Biochemist: Which surface does this nanobody cover on its target, a response regulator from Pseudomonadota?

The target sequence is MALAHAIAEHLPYLRRYARAVCGTQASGDAYVRACLEAIVADSSVLPADLSPRVGLYRLFHAMWGATDIEQRPIGETSGETMVERRLEQLTPARRQALLLTAMEGFNVSETARILDVDESTVMTMVRQAVDEISQQPRTRVLIIEDEPIISLDLQSIVREMGHTVAAIATTRDEAVAAARRTEPGLVLADIKLADGSSGIDAVRQILSELDVPIIFVTAYPERLLTGERPEPTFLVTKPFAPETVRVAVSQALLFS

The starting nanobody is QVQLVESGGGSVQPGESLRLSCQASGRSGRFVSAAWYRQAPGKQRELVARIGIDGRTTYGDSAWGRFTISRDNTRNTVYLQMTSLNVEDTAVYYCNGAFLVPGPGGRFVDYWGRGTQVTVSS

This is the structural model for those sequences.
Amino acid sequence: MALAHAIAEHLPYLRRYARAVCGTQASGDAYVRACLEAIVADSSVLPADLSPRVGLYRLFHAMWGATDIEQRPIGETSGETMVERRLEQLTPARRQALLLTAMEGFNVSETARILDVDESTVMTMVRQAVDEISQQPRTRVLIIEDEPIISLDLQSIVREMGHTVAAIATTRDEAVAAARRTEPGLVLADIKLADGSSGIDAVRQILSELDVPIIFVTAYPERLLTGERPEPTFLVTKPFAPETVRVAVSQALLFS
Amino acid sequence: QVQLVESGGGSVQPGESLRLSCQASGRSGRFVSAAWYRQAPGKQRELVARIGIDGRTTYGDSAWGRFTISRDNTRNTVYLQMTSLNVEDTAVYYCNGAFLVPGPGGRFVDYWGRGTQVTVSS
């Protein structure tokens, strides 16, 4: 009962993280479900010397790694192999380290335990992942945000990454119209907008017409962590560090 | 301990189809991931197909477009549907599966089946 309650408290955050690593909600949720089934079958899969949260993320990574582990072909192969295609689709370990530290808030020691590597390796992987973000292809970004200072912050971050701001919308109707007009490659959206309309509803309508990655940037993360969603969804909590937004943008574009 | 038992092998003519099955037996959880490998006479063992927890699949070059891997978690069974078989597909086909072993911290262990013979001859 106490373990089940602790696990339940962390599930919405693990689902967000799993979505980011796996690329889709359906794939991420399959791994999360596998973790829960393993814990029910044998709770000792969660190490007693780790907090329930760290243990849960460690188990997720063990499941994910066991399914998508890099393998060399056993037999003779041509120039391109199955391993190369798998790597192109996977979130590499350095990206995992960056997501765990920058988005999930684990310190280096906790991240090392989650990934089963030493702390110096975590530090190296984070540095490498940050370097790689600057090389991603540029896209056009729709920002749905009614607070002027926050909107300017998001615009600055997006432009510093080399993307362009396709439009800025402050209401649901503006957001939908702008998405139709500009066909953006990414949407950054707040939940609550100036006219009382819902950024979630705006995103739902946009996704009915356009296949685009969505990042919610919100002071109200609990509204998205209760299982309600438009899909796909990444989440950044206000107030945010610019690095957290950069990581979220980079990861959302990796799978789109 | 987990035992992987392959079935469905046999002799067929070129162009025909076979469906291989691999059942996990013993006191085991579900397949975490599963794969089919094959080894032809005089050659090294090679990957044919792999399937993960989320249903994502990967195929070796020789299987691409002709073979389909699938899993049935209710039966804890993995399948390989082989179509358009040719003589070069003659091999022993091995099931491989990763399972979570109980214990502190949990560990993943790979198990191998004993293999099933597929022979394609005119």
């Amino acid at each position: 009962m106490a373990l089940a309650h602790a696990i339940a408290e962390h599930l919405p955050y693990l689902r967000r993280y799993a979505r980011a690593v796996c690329g889709t909600q359906a794939s991420g949720d399959a791994y999360v479900r596998a973790c829960l089934e393993a814990i029910v079958a044998d709770s000792s899969v969660l190490p007693a010397d780790l907090s329930p949260r760290v243990g849960l993320y460690r188990l997720f990574h063990a499941m994910w790694g066991a399914t998508d582990i890099e393998q060399r072909p056993i037999g003779e192969t041509s120039g391109e192999t199955m391993v190369e295609r798998r790597l192109e689709q996977l979130t590499p370990a350095r990206r995992q380290a960056l997501l765990l530290t920058a988005m999930e808030g684990f310190n280096v020691s906790e991240t090392a335990r989650i990934l089963d590597v030493d702390e110096s390796t975590v530090m190296t992987m984070v540095r490498q992942a940050v370097d790689e973000i600057s090389q991603q292809p540029r896209t056009r970004v729709l920002i749905i945000e009614d607070e002027p200072i926050i909107s300017l912050d998001l615009q600055s971050i997006v432009r510093e990454m080399g993307h362009t701001v396709a439009a800025i919308a402050t209401t649901r109707d503006e957001a939908v119209a702008a998405a139709r007009r500009t066909e953006p490659g990414l949407v950054l959206a707040d939940i609550k907008l100036a006219d009382g309309s819902s950024g979630i509803d705006a995103v739902r309508q946009i996704l009915s017409e356009l296949d685009v990655p969505i990042i919610f940037v919100t002071a109200y993360p609990e509204r998205l962590l209760t299982g309600e969603r438009p899909e796909p969804t990444f989440l950044v909590t206000k107030p945010f560090a610019p690095e957290t937004v950069r990581v979220a943008v980079s990861q959302a574009l990796l799978f789109s | 301990q987990v035992q992987l038992v392959e079935s469905g092998g046999g002799s067929v003519q070129p162009g025909e189809s076979l469906r291989l099955s691999c059942q996990a037996s013993g006191r085991s959880g579900r397949f975490v991931s599963a794969a089919w490998y094959r080894q032809a006479p005089g050659k090294q063992r090679e990957l044919v197909a792999r399937i993960g927890i989320d249903g994502r699949t990967t195929y070796g070059d020789s299987a691409w477009g002709r073979f389909t891997i699938s899993r049935d978690n209710t039966r804890n069974t993995v399948y390989l549907q082989m179509t358009s078989l040719n003589v070069e597909d003659t091999a022993v086909y091995y099931c491989n599966g990763a399972f979570l072993v109980p214990g502190p911290g949990g560990r993943f262990v790979d198990y191998w089946g004993r293999g099933t013979q597929v022979t394609v001859s005119s």

Structural biologist: A largely helical one. Numbering each chain sequentially, CDR1 and CDR2 reach target S27, Y31, A34 and E37, while F108 in CDR3 lies against target A62, M63 and A66. All structures and outcomes here are computed, with no affinity measured.

Biochemist: What do V101L and G106L do together in CDR3?

Structural biologist: They are predicted to strengthen binding. G106 only grazes target V45, whereas L106 nestles against target V45, R58, L59 and A62, and binder P104 gains contacts with target P47 and R58. Position 101 has no steady partner either way. Leucine filling a mostly hydrophobic patch is a plausible explanation, though neither mutation is tested alone. Both enter the parent sequence.

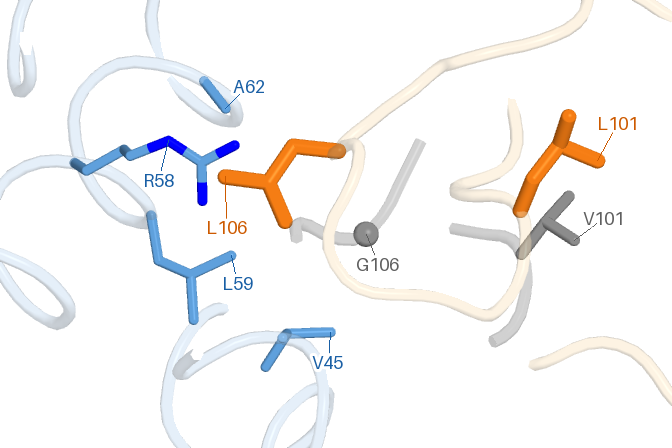
G106L and V101L with target V45, R58, L59 and A62; old side chains are gray, new ones orange and target residues blue. Here and below, any dashes link polar atoms that lie close in one sampled model; some don't hold up in repeat predictions, and the text doesn't count them.

Biochemist: And P104L with F108T, in the same loop?

Structural biologist: Predicted affinity decreases sharply. P104 rests on target S44 and P47, and its backbone hydrogen-bonds to target R58; leucine keeps none of this. Threonine retains only target A66 from the three partners of F108, and the nanobody shifts. Either loss could matter.

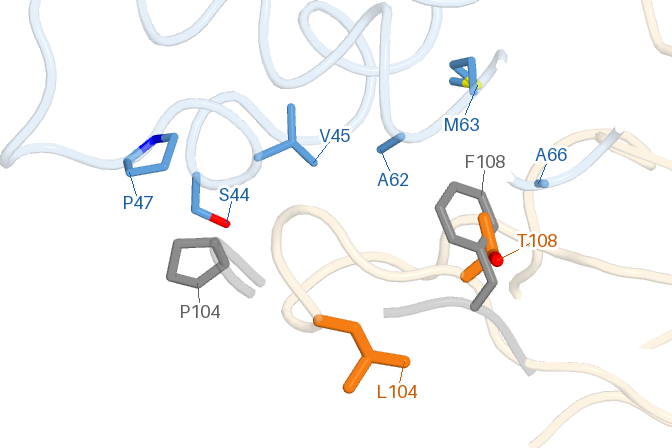
P104L and F108T with target S44, P47, A62, M63 and A66.

Biochemist: What about L100K, also in CDR3?

Structural biologist: That variant is predicted to bind far worse. L100 just brushes target A38, V45, L59 and M63, and with lysine no reliable binding arrangement emerges. Those neighbors are all nonpolar, so burying a charge among them is probably costly.

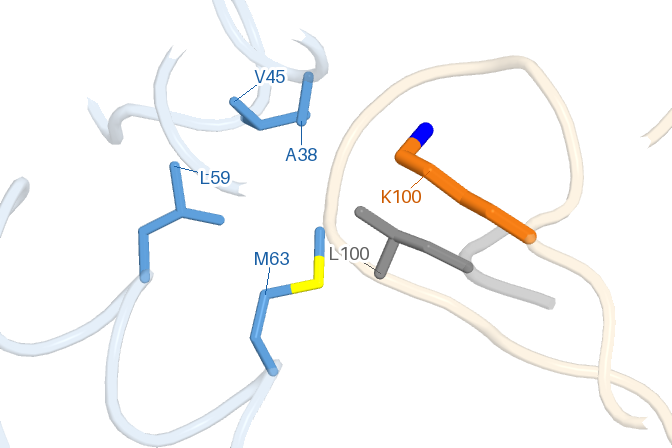
L100K with target A38, V45, L59 and M63.

Biochemist: How does G103K fare?

Structural biologist: It is predicted to weaken binding greatly. The backbone hydrogen bond from G103 to target D42 disappears, and lysine finds no lasting partner despite that nearby acid. The nanobody moves, losing the P104 contacts and the bond from binder R56 to target C22. The turn may need glycine's flexibility.

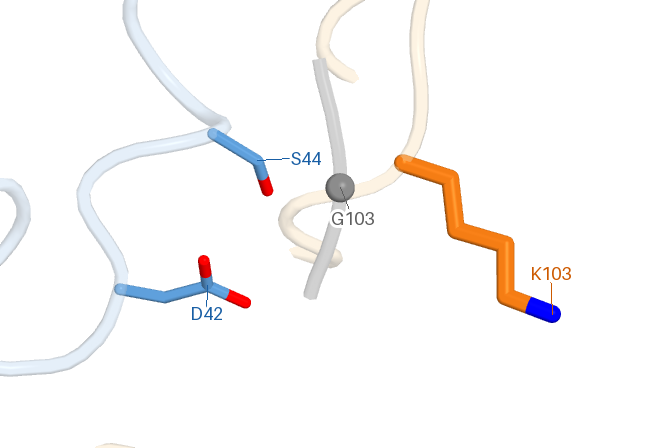
G103K with target D42 and S44.

Biochemist: Suppose CDR3 takes L106V and D110P.

Structural biologist: Predicted affinity decreases. The shorter valine keeps target V45, L59 and A62 but not R58, while position 110 has no stable contact before or after. The nanobody repositions, gaining hydrogen bonds to target Q71 but losing the hold of P104 on target P47 and R58. Shorter reach or a proline-constrained backbone could be responsible.

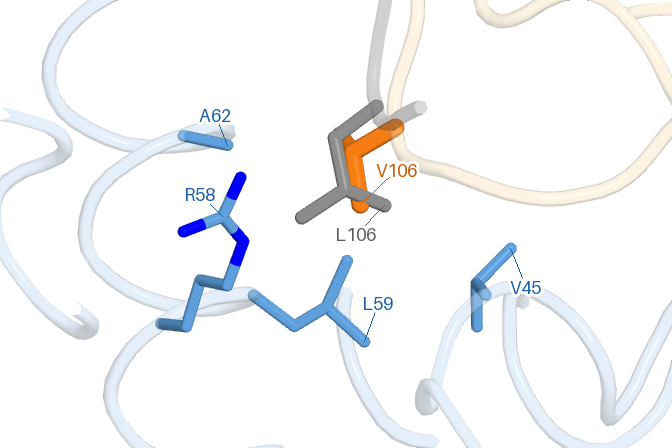
L106V with target V45, R58, L59 and A62.

Biochemist: What does F108L do by itself?

Structural biologist: It is predicted to weaken binding substantially. Leucine holds target A66 but lets go of A62 and M63, and P104 loses contacts as the binder shifts. Hydrophobicity alone seems insufficient; the broad aromatic ring probably spans this helix better.

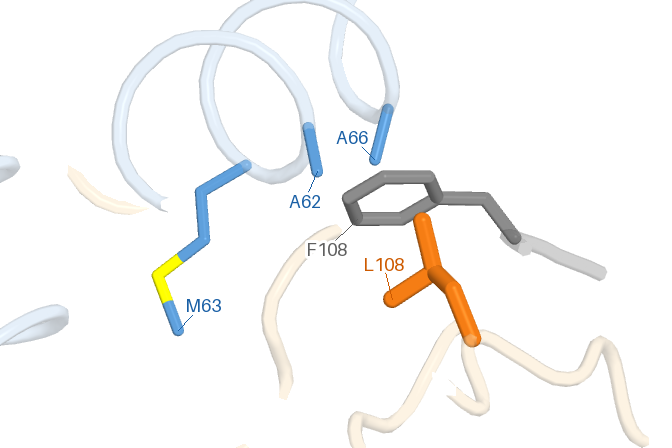
F108L with target A62, M63 and A66.

Biochemist: And D54N in CDR2, paired with L106F?

Structural biologist: The pair is predicted to bind much worse. D54 hydrogen-bonds to target S27 and lies against Y31, while L106 fills the patch around target V45. The variant has no trustworthy bound structure, so I cannot separate the lost charge from possible crowding by phenylalanine.

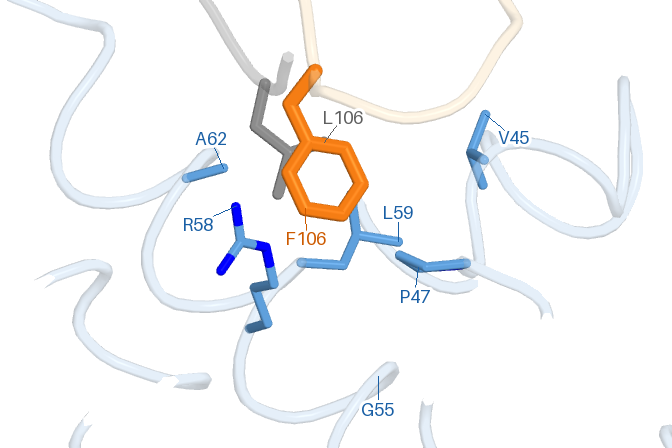
L106F with target V45, R58, L59 and A62.

Biochemist: What happens with F108D?

Structural biologist: Predicted affinity decreases steeply. The ring covering target A62, M63 and A66 is gone, and no convincing complex forms in the prediction. A small, charged side chain presumably suits that nonpolar surface poorly.

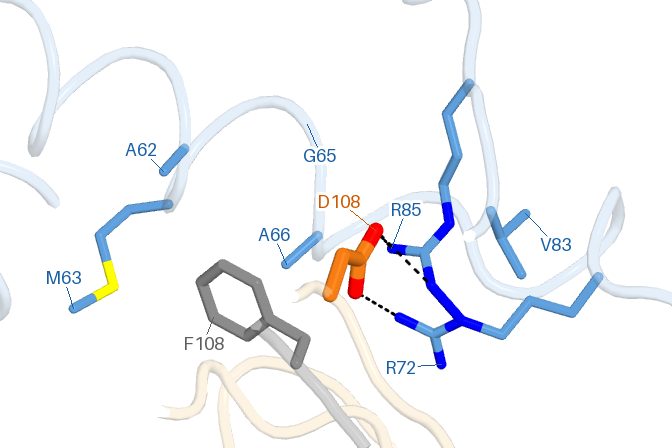
F108D with nearby target residues, including A62, M63 and A66.

Biochemist: How about Y59L in CDR2?

Structural biologist: Predicted affinity is essentially unchanged. Neither tyrosine nor leucine engages the target consistently, which fits a position outside the interface. The parent sequence keeps tyrosine.

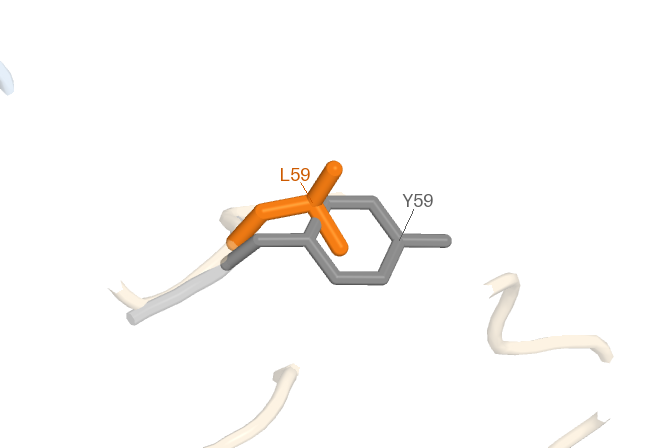
Y59L, with no target residue close enough to be drawn.

Biochemist: And I53S, in that same loop?

Structural biologist: Serine is predicted to weaken binding markedly. I53 bridges target Y31 and M63, whereas S53 reaches only Y31, and the binder settles differently. A bulky nonpolar side chain seems necessary to link those two helices.

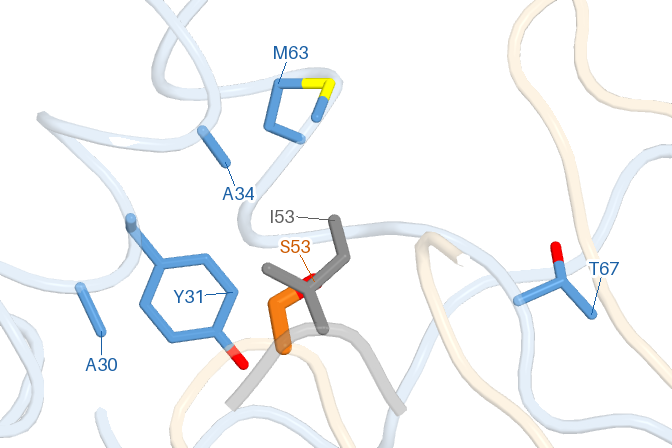
I53S with target A30, Y31, A34, M63 and T67.

Biochemist: What comes of P102V with G105S in CDR3?

Structural biologist: The variant is predicted to bind far worse. Valine sits more firmly against target D42 than proline does, but binder G103 loses its hydrogen bond to that residue. Serine also drops the faint contact of G105 with target R58. One or both mutations may distort the turn.

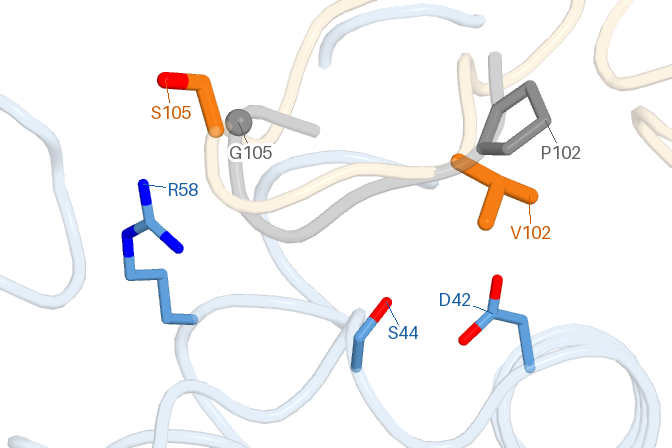
P102V and G105S with target D42, S44 and R58.

Biochemist: Take S33N in CDR1 together with P104G.

Structural biologist: They are predicted to weaken binding. Position 33 trades a hydrogen bond to target E70 for one to the backbone of target A66. Glycine preserves the backbone bond to target R58 but gives up proline's packing on target S44 and P47, and the binder shifts. Losing the ring may hurt, though its effect is not isolated.

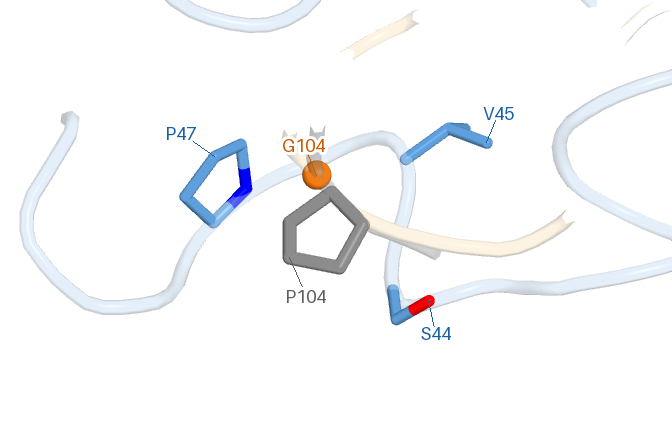
P104G with target S44, V45 and P47.

Biochemist: What does A98R do at the base of CDR3?

Structural biologist: Predicted affinity increases. Alanine hardly reaches target E70, while arginine lies against target A66 and hydrogen-bonds to its backbone as the nanobody adjusts its position. Its length and hydrogen-bond donors likely let it reach an acceptor that alanine cannot. R98 joins the parent sequence.

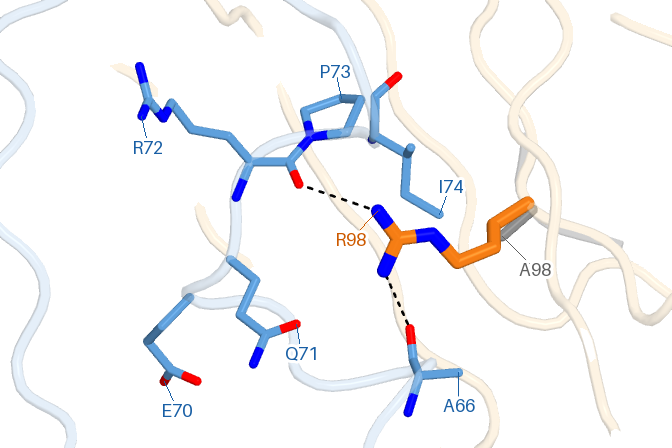
A98R with nearby target residues, including A66 and E70.

Biochemist: And S33R in CDR1?

Structural biologist: It is predicted to bind about as well as the parent sequence. Serine now only skims target A66 and T67, while arginine rests on target T67 and I69. The contacts don't explain why this brings no gain. Serine stays.

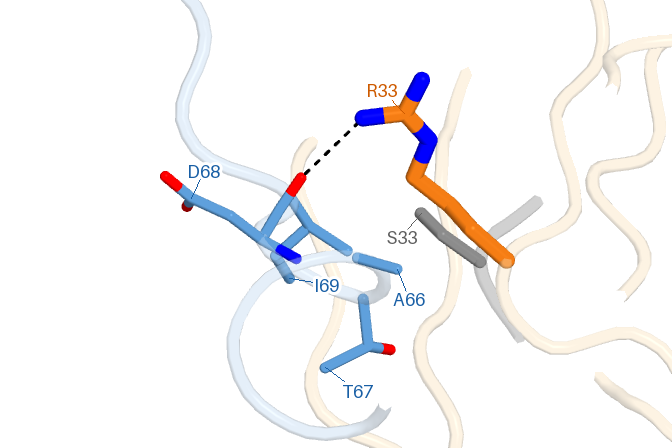
S33R with target A66, T67, D68 and I69.

Biochemist: What about R56G in CDR2 combined with F108L?

Structural biologist: Predicted affinity decreases greatly. Glycine forfeits the hydrogen bond to the backbone of target C22, and leucine again keeps only target A66. The shifted binder brings its V32 onto target M63. Since F108L alone is already very damaging in the predictions, the importance of R56 remains uncertain.

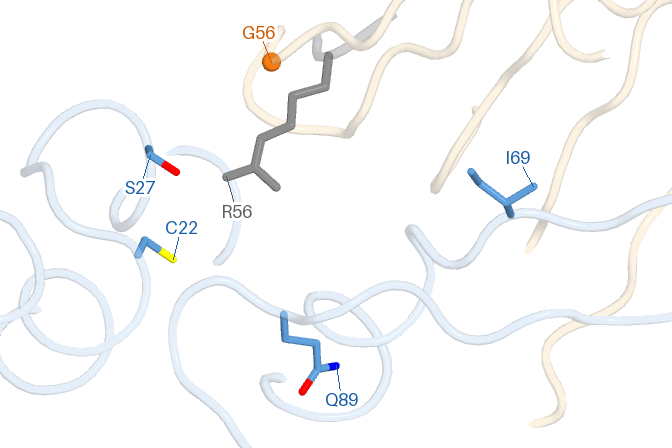
R56G with target C22, S27, I69 and Q89.

Biochemist: And V32L in CDR1 with I53R?

Structural biologist: Together they are predicted to weaken binding severely. Position 32 exchanges packing on target A66 and a backbone bond to target T67 for contact with target M63. R53 keeps target Y31 and A34 and forms a salt bridge with E37, but loses target A30 and M63 as the binder moves. The new ion pair apparently cannot offset the combined losses.

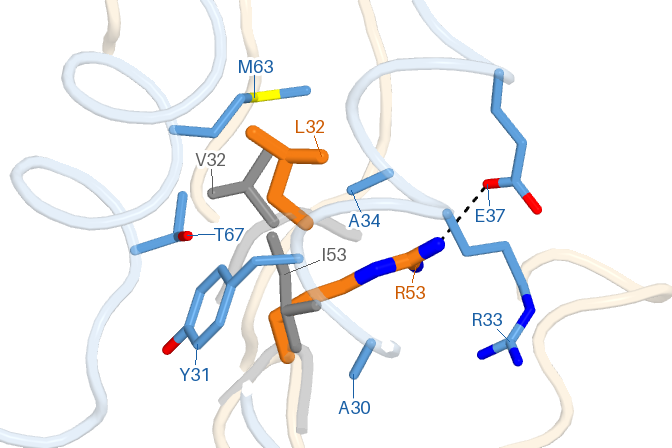
V32L and I53R with target A30, Y31, A34, E37, M63 and T67.

Biochemist: Which design comes out best overall?

Structural biologist: The one carrying A98R, V101L and G106L. It is predicted to bind far better than the starting nanobody, with moderate confidence in the modelled interface.

Its sequence is QVQLVESGGGSVQPGESLRLSCQASGRSGRFVSAAWYRQAPGKQRELVARIGIDGRTTYGDSAWGRFTISRDNTRNTVYLQMTSLNVEDTAVYYCNGRFLLPGPGLRFVDYWGRGTQVTVSS

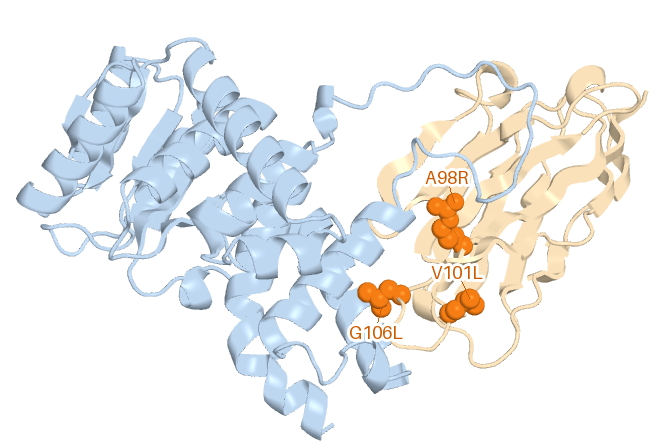
The final complex, with the target pale blue, the binder pale orange and side chains that differ from the start as orange spheres.

Biochemist: So what does this target want from a binder?

Structural biologist: The predictions favor well-fitted nonpolar side chains on its helices: aromatic F108 over target A62, M63 and A66, I53 between target Y31 and M63, and L106 against target V45 and L59. They also favor uncharged L100 and a long hydrogen-bond donor, R98, reaching the backbone of target A66.

The proline- and glycine-rich turn from binder 102 to 105 appears best kept, with G103 bonding to target D42 and P104 to target R58. The best design also retains binder R30 paired with target E37, V32 with T67, D54 with S27 and R56 with C22, though none is tested alone.

The predictions argue against charge at binder 100 or 108, smaller side chains at 53 or 108, and lysine in place of G103, even with an acidic target residue nearby.